# Designing a minibinder for a Tardiphaga phasin

The target is a phasin protein from Tardiphaga: MFASTLVAMTEASLLGFEASRVVALRMQVFMLGGTAAWDEADLMVREKTKAFGRAFLDLAAGSSQSAVCADLRTIVKENYDRLSERH

The starting design is a 94-residue minibinder: SSSSKRRELRRQLAAALAKMKDIYSRIKELRAASSSDDDDDDEEDPVEPPFADEAADHKYAQALFAELLRLDQELLRVVIELLLEEEEEEEEEE

Predicted starting complex, target first:
Amino acid sequence: MFASTLVAMTEASLLGFEASRVVALRMQVFMLGGTAAWDEADLMVREKTKAFGRAFLDLAAGSSQSAVCADLRTIVKENYDRLSERH
Amino acid sequence: SSSSKRRELRRQLAAALAKMKDIYSRIKELRAASSSDDDDDDEEDPVEPPFADEAADHKYAQALFAELLRLDQELLRVVIELLLEEEEEEEEEE
């Protein structure tokens, strides 16, 4: 009981940290401008609309917090890997 | 209970997504303007540098990109709060 709350808070904190790293990498892309900046903005909006919409529906349907958090962390990891490779 | 708090967070999520889409529409408009294809450019009289505002266009694009990043962080915060609200409900013990 007490441990499960700690795990959930830890997972949410990790999501926040991992997402902040992606935001920093996106900032670098936007600062350079050009086609890469426009492409990143388009992907970002499409991805956020889909990912957060799905997270909302899953929570409303009774999915566990851990399952939703894990899904979001997977998306964030994919973005980090992509952006770390400079395209 | 916390159902009204979840409803409020859901409204915040929808509002932030709507703002993000609005900013993206403005980015698309700016992109279209900056990539204008002057098909008959050879016919024009390019007297002055009418593009002295290239820096202004980049400046506006950078501002819109920065706003998009800020909204991204806002969306993340709202989602994290919503996730933590779901965990608080699961803490009941009997």

All structures and binding effects described here are predicted by computer, and none is measured in a laboratory.

## The first helix and the target's 40s

What does Met20Gln do to a binder methionine that rests against the target's Val45 and Lys48?

It is predicted to destabilize the complex and is dropped. Gln20 only grazes those residues and target Met44. The two side chains are similar in length, so the likely problem is a polar amide on a largely nonpolar patch.

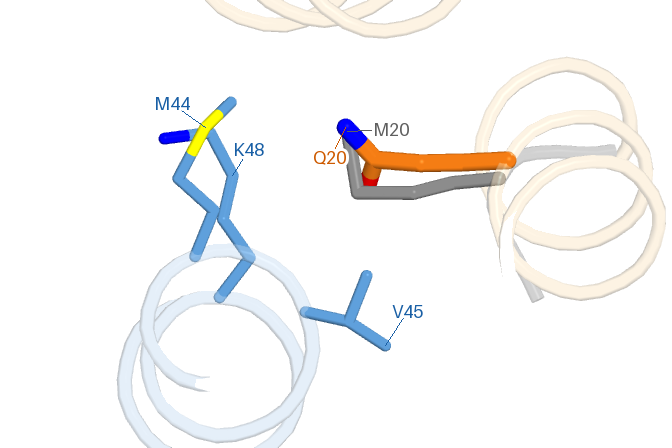
Met20Gln beside target Met44, Val45 and Lys48, with the old side chain in gray, the new one in orange and the target's residues in blue. Only one of the repeated predictions is pictured each time, with dashes for its possible hydrogen bonds; the text goes by what most predictions agree on, which may be fewer bonds.

Binder Tyr24 hydrogen-bonds to target Asp42 and lies against it and Val45, so how does Tyr24Leu fare?

It scores above the starting design and becomes the parent sequence, the basis for further changes. Leu24 gives up the hydrogen bond but adds contact with target Ala41, while binder Lys28 forms a salt bridge to Asp42. The smaller side chain may let the helices fit together better.

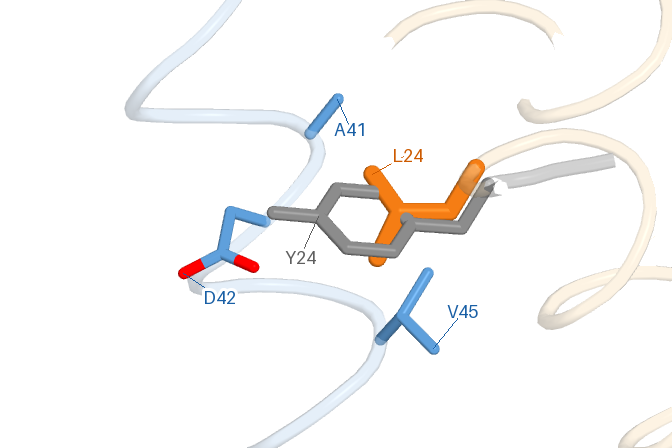
Tyr24Leu with target Ala41, Asp42 and Val45.

## Along the second helix and across to the first

What follows from Glu87Ala, at a binder position touching target Ala8 and Gln65?

The change is computed to be favorable and is kept. Ala87 retains only the Gln65 contact, and binder Glu90 reaches target Ser64. The glutamate had no salt bridge, so removing it may spare the cost of partly burying a charge. Alanine also suits a helix.

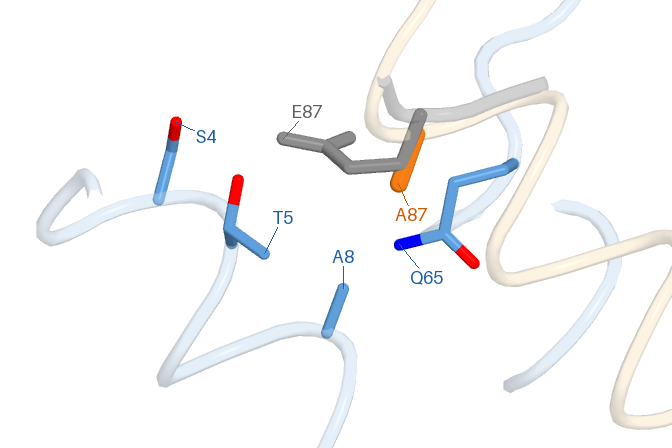
Glu87Ala near target Ser4, Thr5, Ala8 and Gln65.

How do Lys28His, Phe51Ile, Asp72Ser and Leu84Pro work together? In the parent, Lys28 pairs with target Asp42, and Phe51 lies in a loop without lasting target contact. Asp72 forms salt bridges to target Arg26 and Lys48, and Leu84 covers target Ala8, Met9 and Ala12.

This variant scores far below the parent and is discarded. His28 hydrogen-bonds to Asp42, but Ser72 loses the salt bridges, and neither Ile51 nor Pro84 holds a contact. Lost charge pairing and a helix-disrupting proline are both plausible causes, which this variant cannot separate.

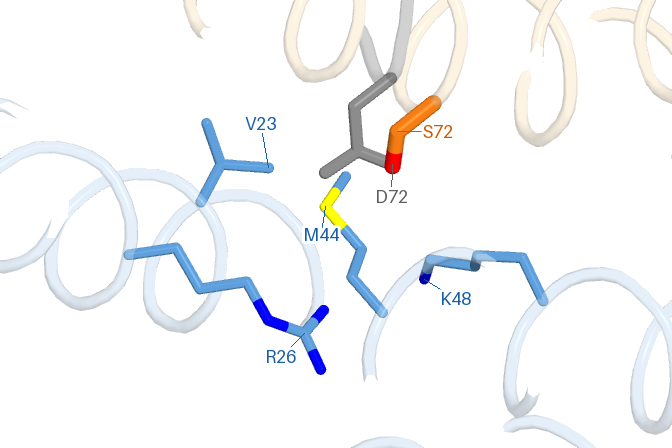
Asp72Ser among target Val23, Arg26, Met44 and Lys48.

Does Arg10Gln matter where the binder's arginine leans on target Phe56?

The score is essentially unchanged, and the parent stays. Gln10 touches the same ring, suggesting that this contact does not need a positive charge.

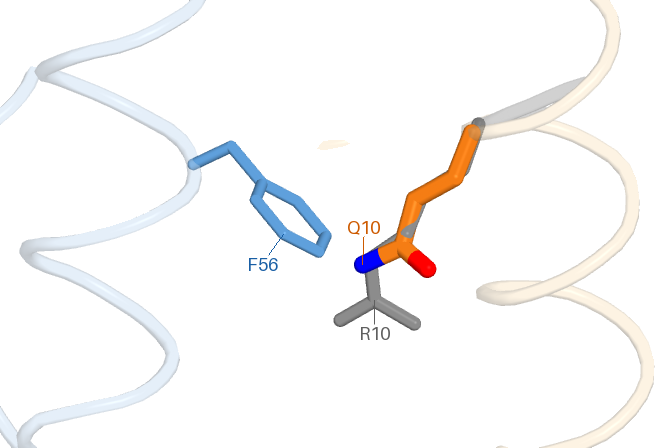
Arg10Gln next to target Phe56.

What happens with Leu13Met, Met20Phe, Leu68Tyr and Glu91Val? On the target, Leu13 touches Phe52, Met20 touches Val45 and Lys48, and Leu68 nestles among Phe30, Ala41, Met44 and Val45. Glu91 hydrogen-bonds to target Ser4 and Thr5.

The set is predicted to destabilize the complex greatly and is rejected. Met13 adds target Phe56, but Phe20 loses Val45, and Val91 merely touches Thr5. Tyr68 trades Ala41 for a hydrogen bond to Val45's backbone, and binder Asp72 loses its salt bridge to Arg26. The new rings may crowd the middle of the interface, though neither is tested alone.

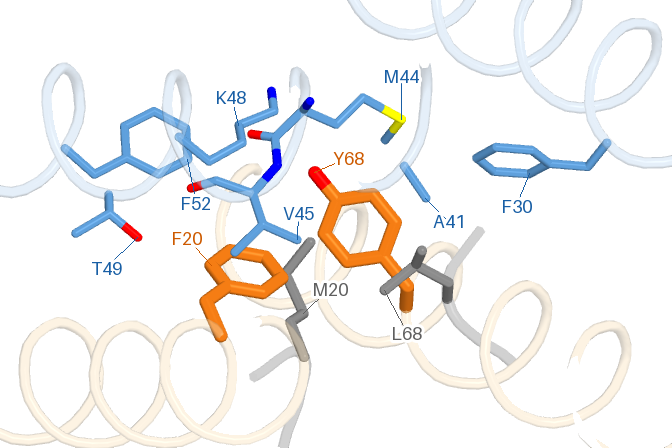
Leu68Tyr and Met20Phe with target Phe30, Ala41, Met44, Val45, Lys48, Thr49 and Phe52.

What if Arg10Gln joins Ile27Leu, Leu76Asn and Glu88Leu? Arg10 lies on target Phe56, Ile27 on Trp38, and Leu76 on Gly16 and Ala19, while Glu88 has no regular partner.

The variant is superior by the score, and all four changes enter the parent sequence. Gln10 and Leu27 preserve the old contacts. Asn76 keeps Ala19 and hydrogen-bonds to target Lys48, Leu88 reaches target Met9, and binder Ile80 settles against Ala12 and Leu15. Added nonpolar contact may help. Arg10Gln was neutral alone, so the gain probably lies among the other changes.

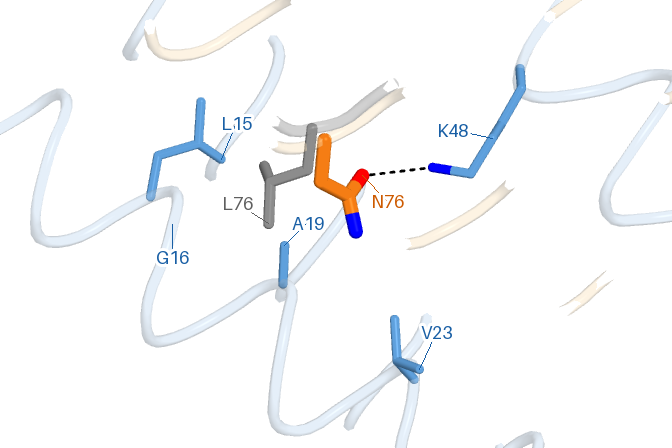
Leu76Asn with target Leu15, Gly16, Ala19, Val23 and Lys48.

## Around the target's aromatic residues

How does the complex respond to Lys28Thr, Gln62Phe, Leu69Val and Val79Leu? Lys28 has its salt bridge to target Asp42, and Gln62 brushes target Met31. Leu69 meets target Arg26, Met27 and Phe30, and Val79 meets Phe52.

The variant scores level with the parent and is not adopted. Phe62 lies more fully on Met31 and Leu79 adds target Leu72, but Thr28 forfeits the salt bridge, Val69 loses Arg26, and binder Asn76 loses its hydrogen bond. Gains and losses may cancel.

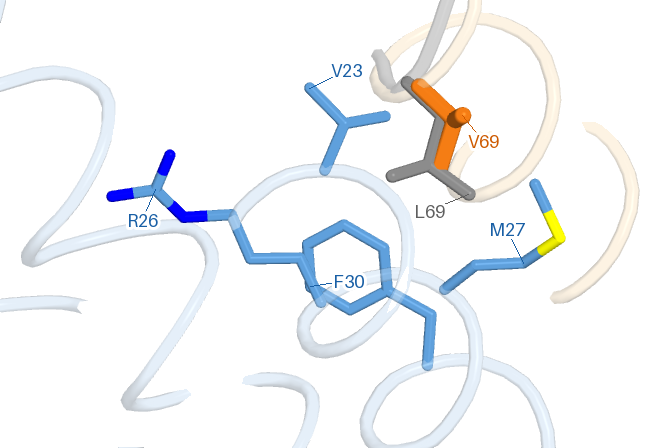
Leu69Val facing target Val23, Arg26, Met27 and Phe30.

And Lys28Tyr, Phe65Tyr, Leu69Asn and Glu94Phe? Lys28 and Leu69 start with the partners just described, Phe65 sits among target Phe30, Ala37, Trp38 and Ala41, and Glu94 has no persistent contact.

The computed effect is neutral, so the parent remains. Tyr28 touches Trp38, which binder Leu27 leaves, and Phe94 skims target Phe2. Tyr65 and Asn69 hydrogen-bond to the target backbone at Trp38 and Val23, respectively. Polar groups may be tolerable here when they find partners.

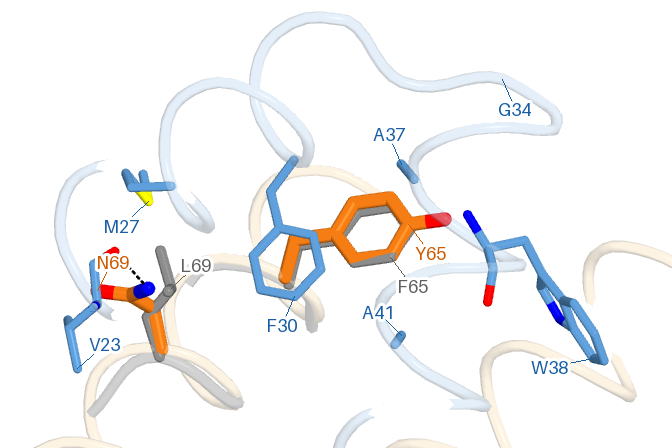
Phe65Tyr and Leu69Asn with target Val23, Met27, Phe30, Ala37, Trp38 and Ala41.

What comes of Leu82Phe, where the binder's leucine has no sustained target contact?

It scores about the same and is left out. Phe82 reaches target Phe56 and Leu59, while binder Asn76 loses its bond to Lys48. Extra contact evidently need not improve the prediction.

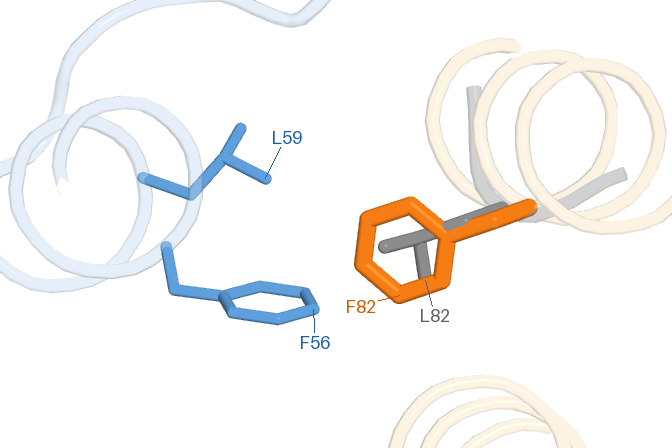
Leu82Phe beside target Phe56 and Leu59.

## The binder's C-terminal stretch and its core

What is the effect of Val47Phe, Ile80Val, Leu84Lys and Glu86Val? Val47 is a loop residue with no regular target partner. Ile80 touches target Ala12, Leu15 and Gly16, Leu84 touches Met9 and Ala12, and Glu86 touches Leu59 and Gln65.

Together they are predicted to stabilize the complex, and they form the new parent sequence. Phe47 remains unengaged and Val80 keeps only Ala12. Lys84 retains the leucine's contacts and adds a hydrogen bond to target Ser13, while Val86 meets the glutamate's partners without a charge. Either of these last two could contribute, but neither is isolated. The gain comes despite the loss of binder Asn76's bond to Lys48.

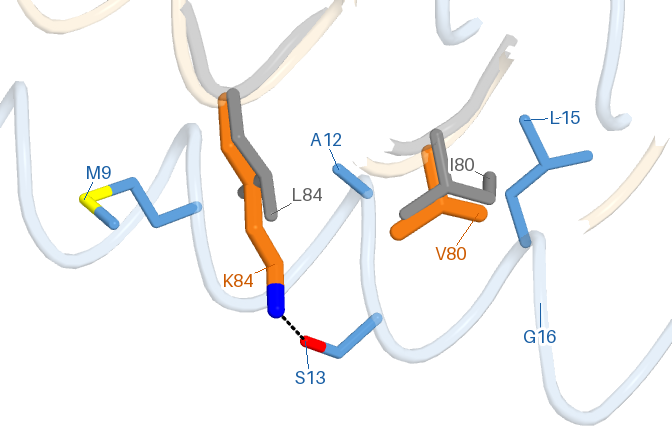
Ile80Val and Leu84Lys against target Met9, Ala12, Ser13, Leu15 and Gly16.

Binder Glu91 touches target Met1, Phe2 and Thr5 and hydrogen-bonds to Phe2's backbone, so what does Glu91Gly do?

The score hardly moves, and the glutamate stays. Gly91 makes only glancing contact with Phe2 and Thr5. These interactions between chain ends, which are often mobile, probably contribute little.

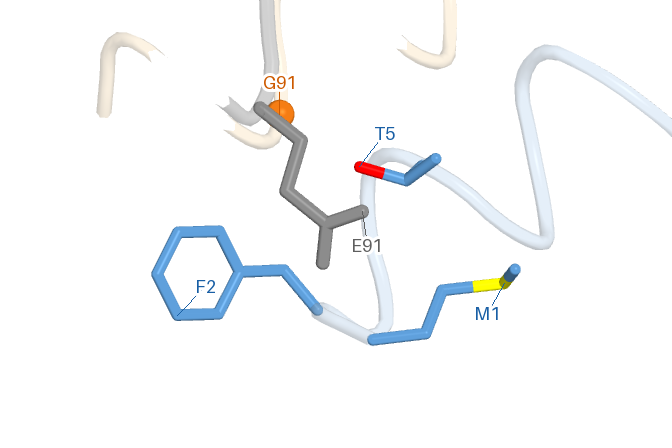
Glu91Gly near target Met1, Phe2 and Thr5.

How about Met20Phe, Phe65Tyr, Leu69Ala and Leu83Asp? Met20 now rests on target Met44 and Lys48, and Phe65 and Leu69 flank target Phe30. Leu83 lies against target Gln65 and Cys69, with a backbone hydrogen bond to the former.

The combination is computed to be strongly unfavorable and is abandoned. The binder shifts on the target. Phe20 adds Val45, Tyr65 loses Trp38, and Ala69 keeps only Met27. Asp83 forms a salt bridge to target Arg73 but sits against Leu15 and Cys69. A charge in nonpolar surroundings, lost packing at 69 or bulk at 20 could each be responsible.

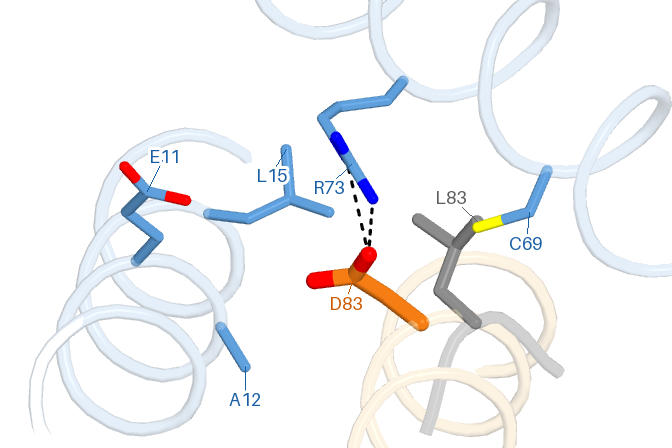
Leu83Asp with target Glu11, Ala12, Leu15, Cys69 and Arg73, with the old binder superimposed on the new pose.

## The binder's loop and the interface margins

Does Glu44Asp register, given that this binder loop residue has no lasting target contact?

It scores on a par with the parent and is not retained. Asp44 keeps the charge and is equally uninvolved, which likely explains the tie.

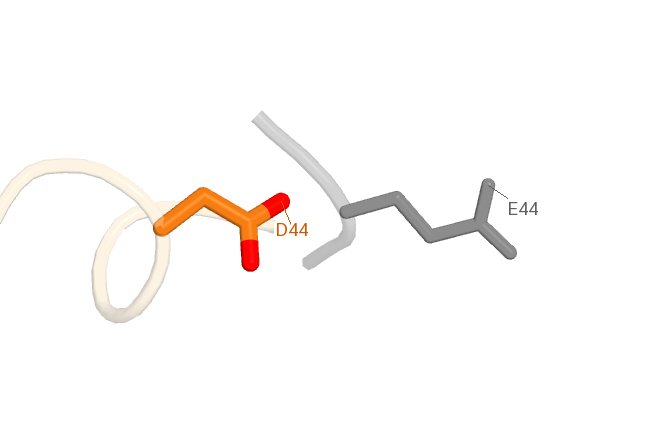
Glu44Asp, with the old binder superimposed on the new pose and no target residue near enough to show.

What does Leu13Val do where the binder meets target Phe52?

The predicted stability is much the same, and leucine stays. Val13 touches both Phe52 and Phe56, suggesting that this aromatic patch accepts nonpolar side chains of different sizes.

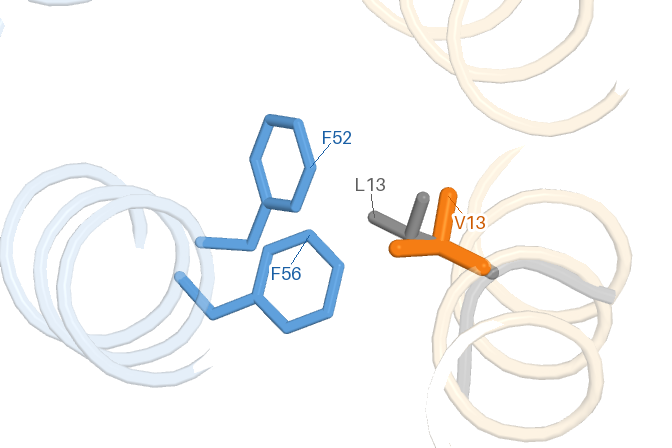
Leu13Val against target Phe52 and Phe56.

What about Glu48Lys, a charge reversal at a binder loop position with no stable target partner?

It is computed to be neutral and is passed over. The lysine finds no partner either, so charge here seems to matter little.

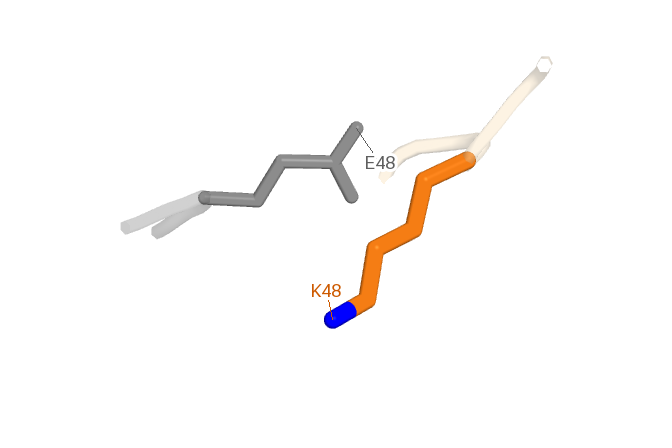
Glu48Lys, with the old binder overlaid on the new pose and no target residue close enough to draw.

What happens when Lys21Ala and Leu75Ala accompany Glu48Lys and Glu91Gly? Lys21 touches target Thr49, and Leu75 touches target Lys48 and Phe52. Binder Glu48 is unpartnered, and Glu91 meets the target's N-terminus.

The variant ties with the parent, which is retained. Ala21 just brushes target Val45, Ala75 keeps Phe52, and positions 48 and 91 behave as in their single changes. Binder Met20 and Leu68 pick up Val45, perhaps compensating for the trimmed side chains.

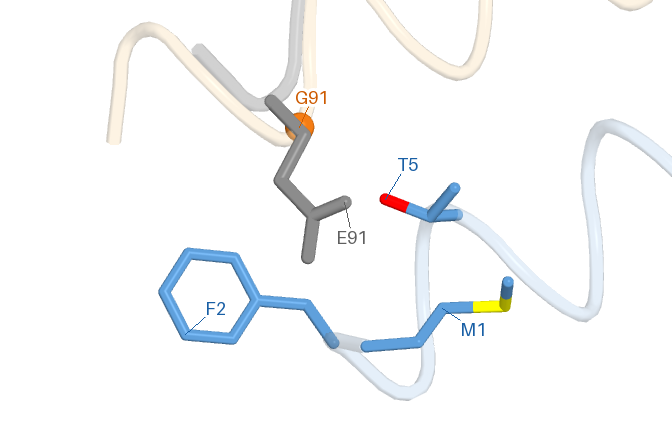
Glu91Gly beside target Met1, Phe2 and Thr5.

How do Leu13Met, Leu24Asn, Lys84Met and Val86Gln compare with the parent? Leu13 meets target Phe52, and Leu24 meets Ala41, Asp42 and Val45. Lys84 lies on target Met9 and Ala12 and bonds to Ser13, while Val86 meets Leu59 and Gln65.

They are neither superior nor inferior by the score and are set aside. Met13 and Gln86 keep the old partners, Asn24 hydrogen-bonds to Asp42 and still touches Val45, and Met84 contacts Ser13 without the bond. Compact size may therefore matter more than polarity at 24, and the Ser13 bond looks dispensable.

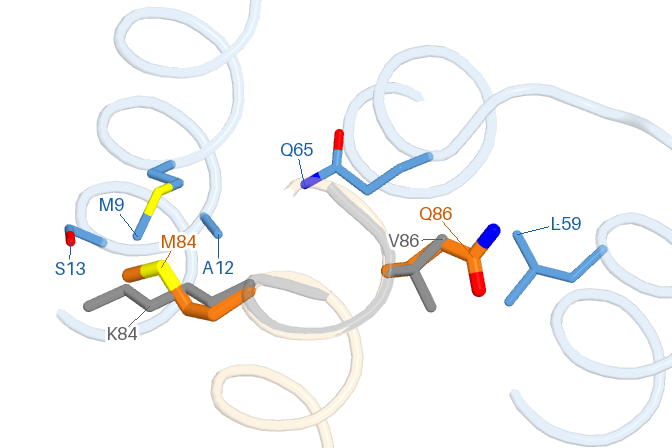
Lys84Met and Val86Gln with target Met9, Ala12, Ser13, Leu59 and Gln65.

## The pocket between target Phe30 and Trp38

What does Phe65Trp do to the binder ring lodged among target Phe30, Ala37, Trp38 and Ala41?

The score shows no clear difference, and phenylalanine stays. Trp65 exchanges Ala41 for target Gly33 and keeps the other partners. The pocket appears to accommodate a larger ring without rewarding it.

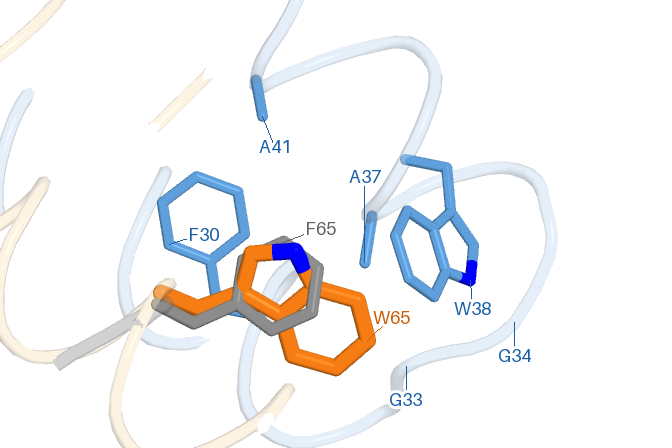
Phe65Trp among target Phe30, Gly33, Gly34, Ala37, Trp38 and Ala41.

## What this target wants from a binder

The best design carries Arg10Gln, Tyr24Leu, Ile27Leu, Val47Phe, Leu76Asn, Ile80Val, Leu84Lys, Glu86Val, Glu87Ala and Glu88Leu. It scores far above the start, and its interface is predicted with confidence.

Its sequence is: SSSSKRRELQRQLAAALAKMKDILSRLKELRAASSSDDDDDDEEDPFEPPFADEAADHKYAQALFAELLRLDQELNRVVVELLKEVALEEEEEE

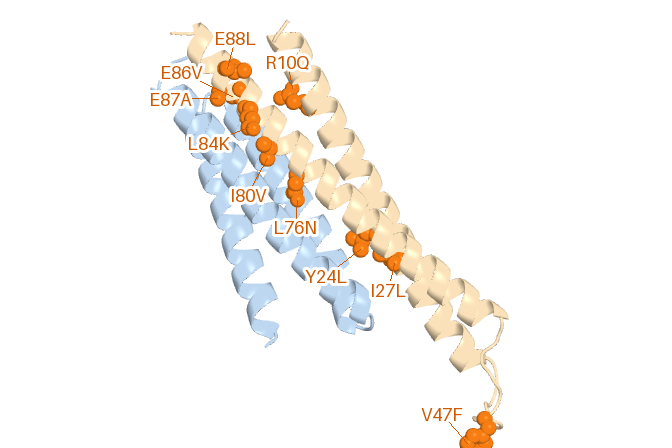
The final complex, with the target in pale blue, the binder in pale orange and the side chains that differ from the start as orange spheres.

The predictions favor two helices presenting mostly nonpolar side chains. The best design uses Met20, Leu24 and Leu68 against the target's Ala41 to Lys48 stretch, and an aromatic ring at 65 between target Phe30 and Trp38, with Leu69 alongside. Leu13, Leu17, Leu75 and Val79 cover target Phe52, and Asp72 pairs with target Arg26 and Lys48. Further along, Leu83 meets target Gln65 and Cys69, and the side chains at 84 and 88 cover target Met9.

Single changes give the clearest preferences: methionine over glutamine at binder position 20, leucine over tyrosine at 24, and alanine over glutamate at 87. Binder positions 10, 13, 82 and 91, and loop positions 44 and 48, tolerate the substitutions tried.

The predictions argue more tentatively against Phe20, Tyr68, Ser72, Ala69, Asp83 and Pro84 in the binder, since these appear only in combinations that score far below their parents. Overall they favor well-fitted side chains and charges with partners, while an extra contact or hydrogen bond often brings no computed gain.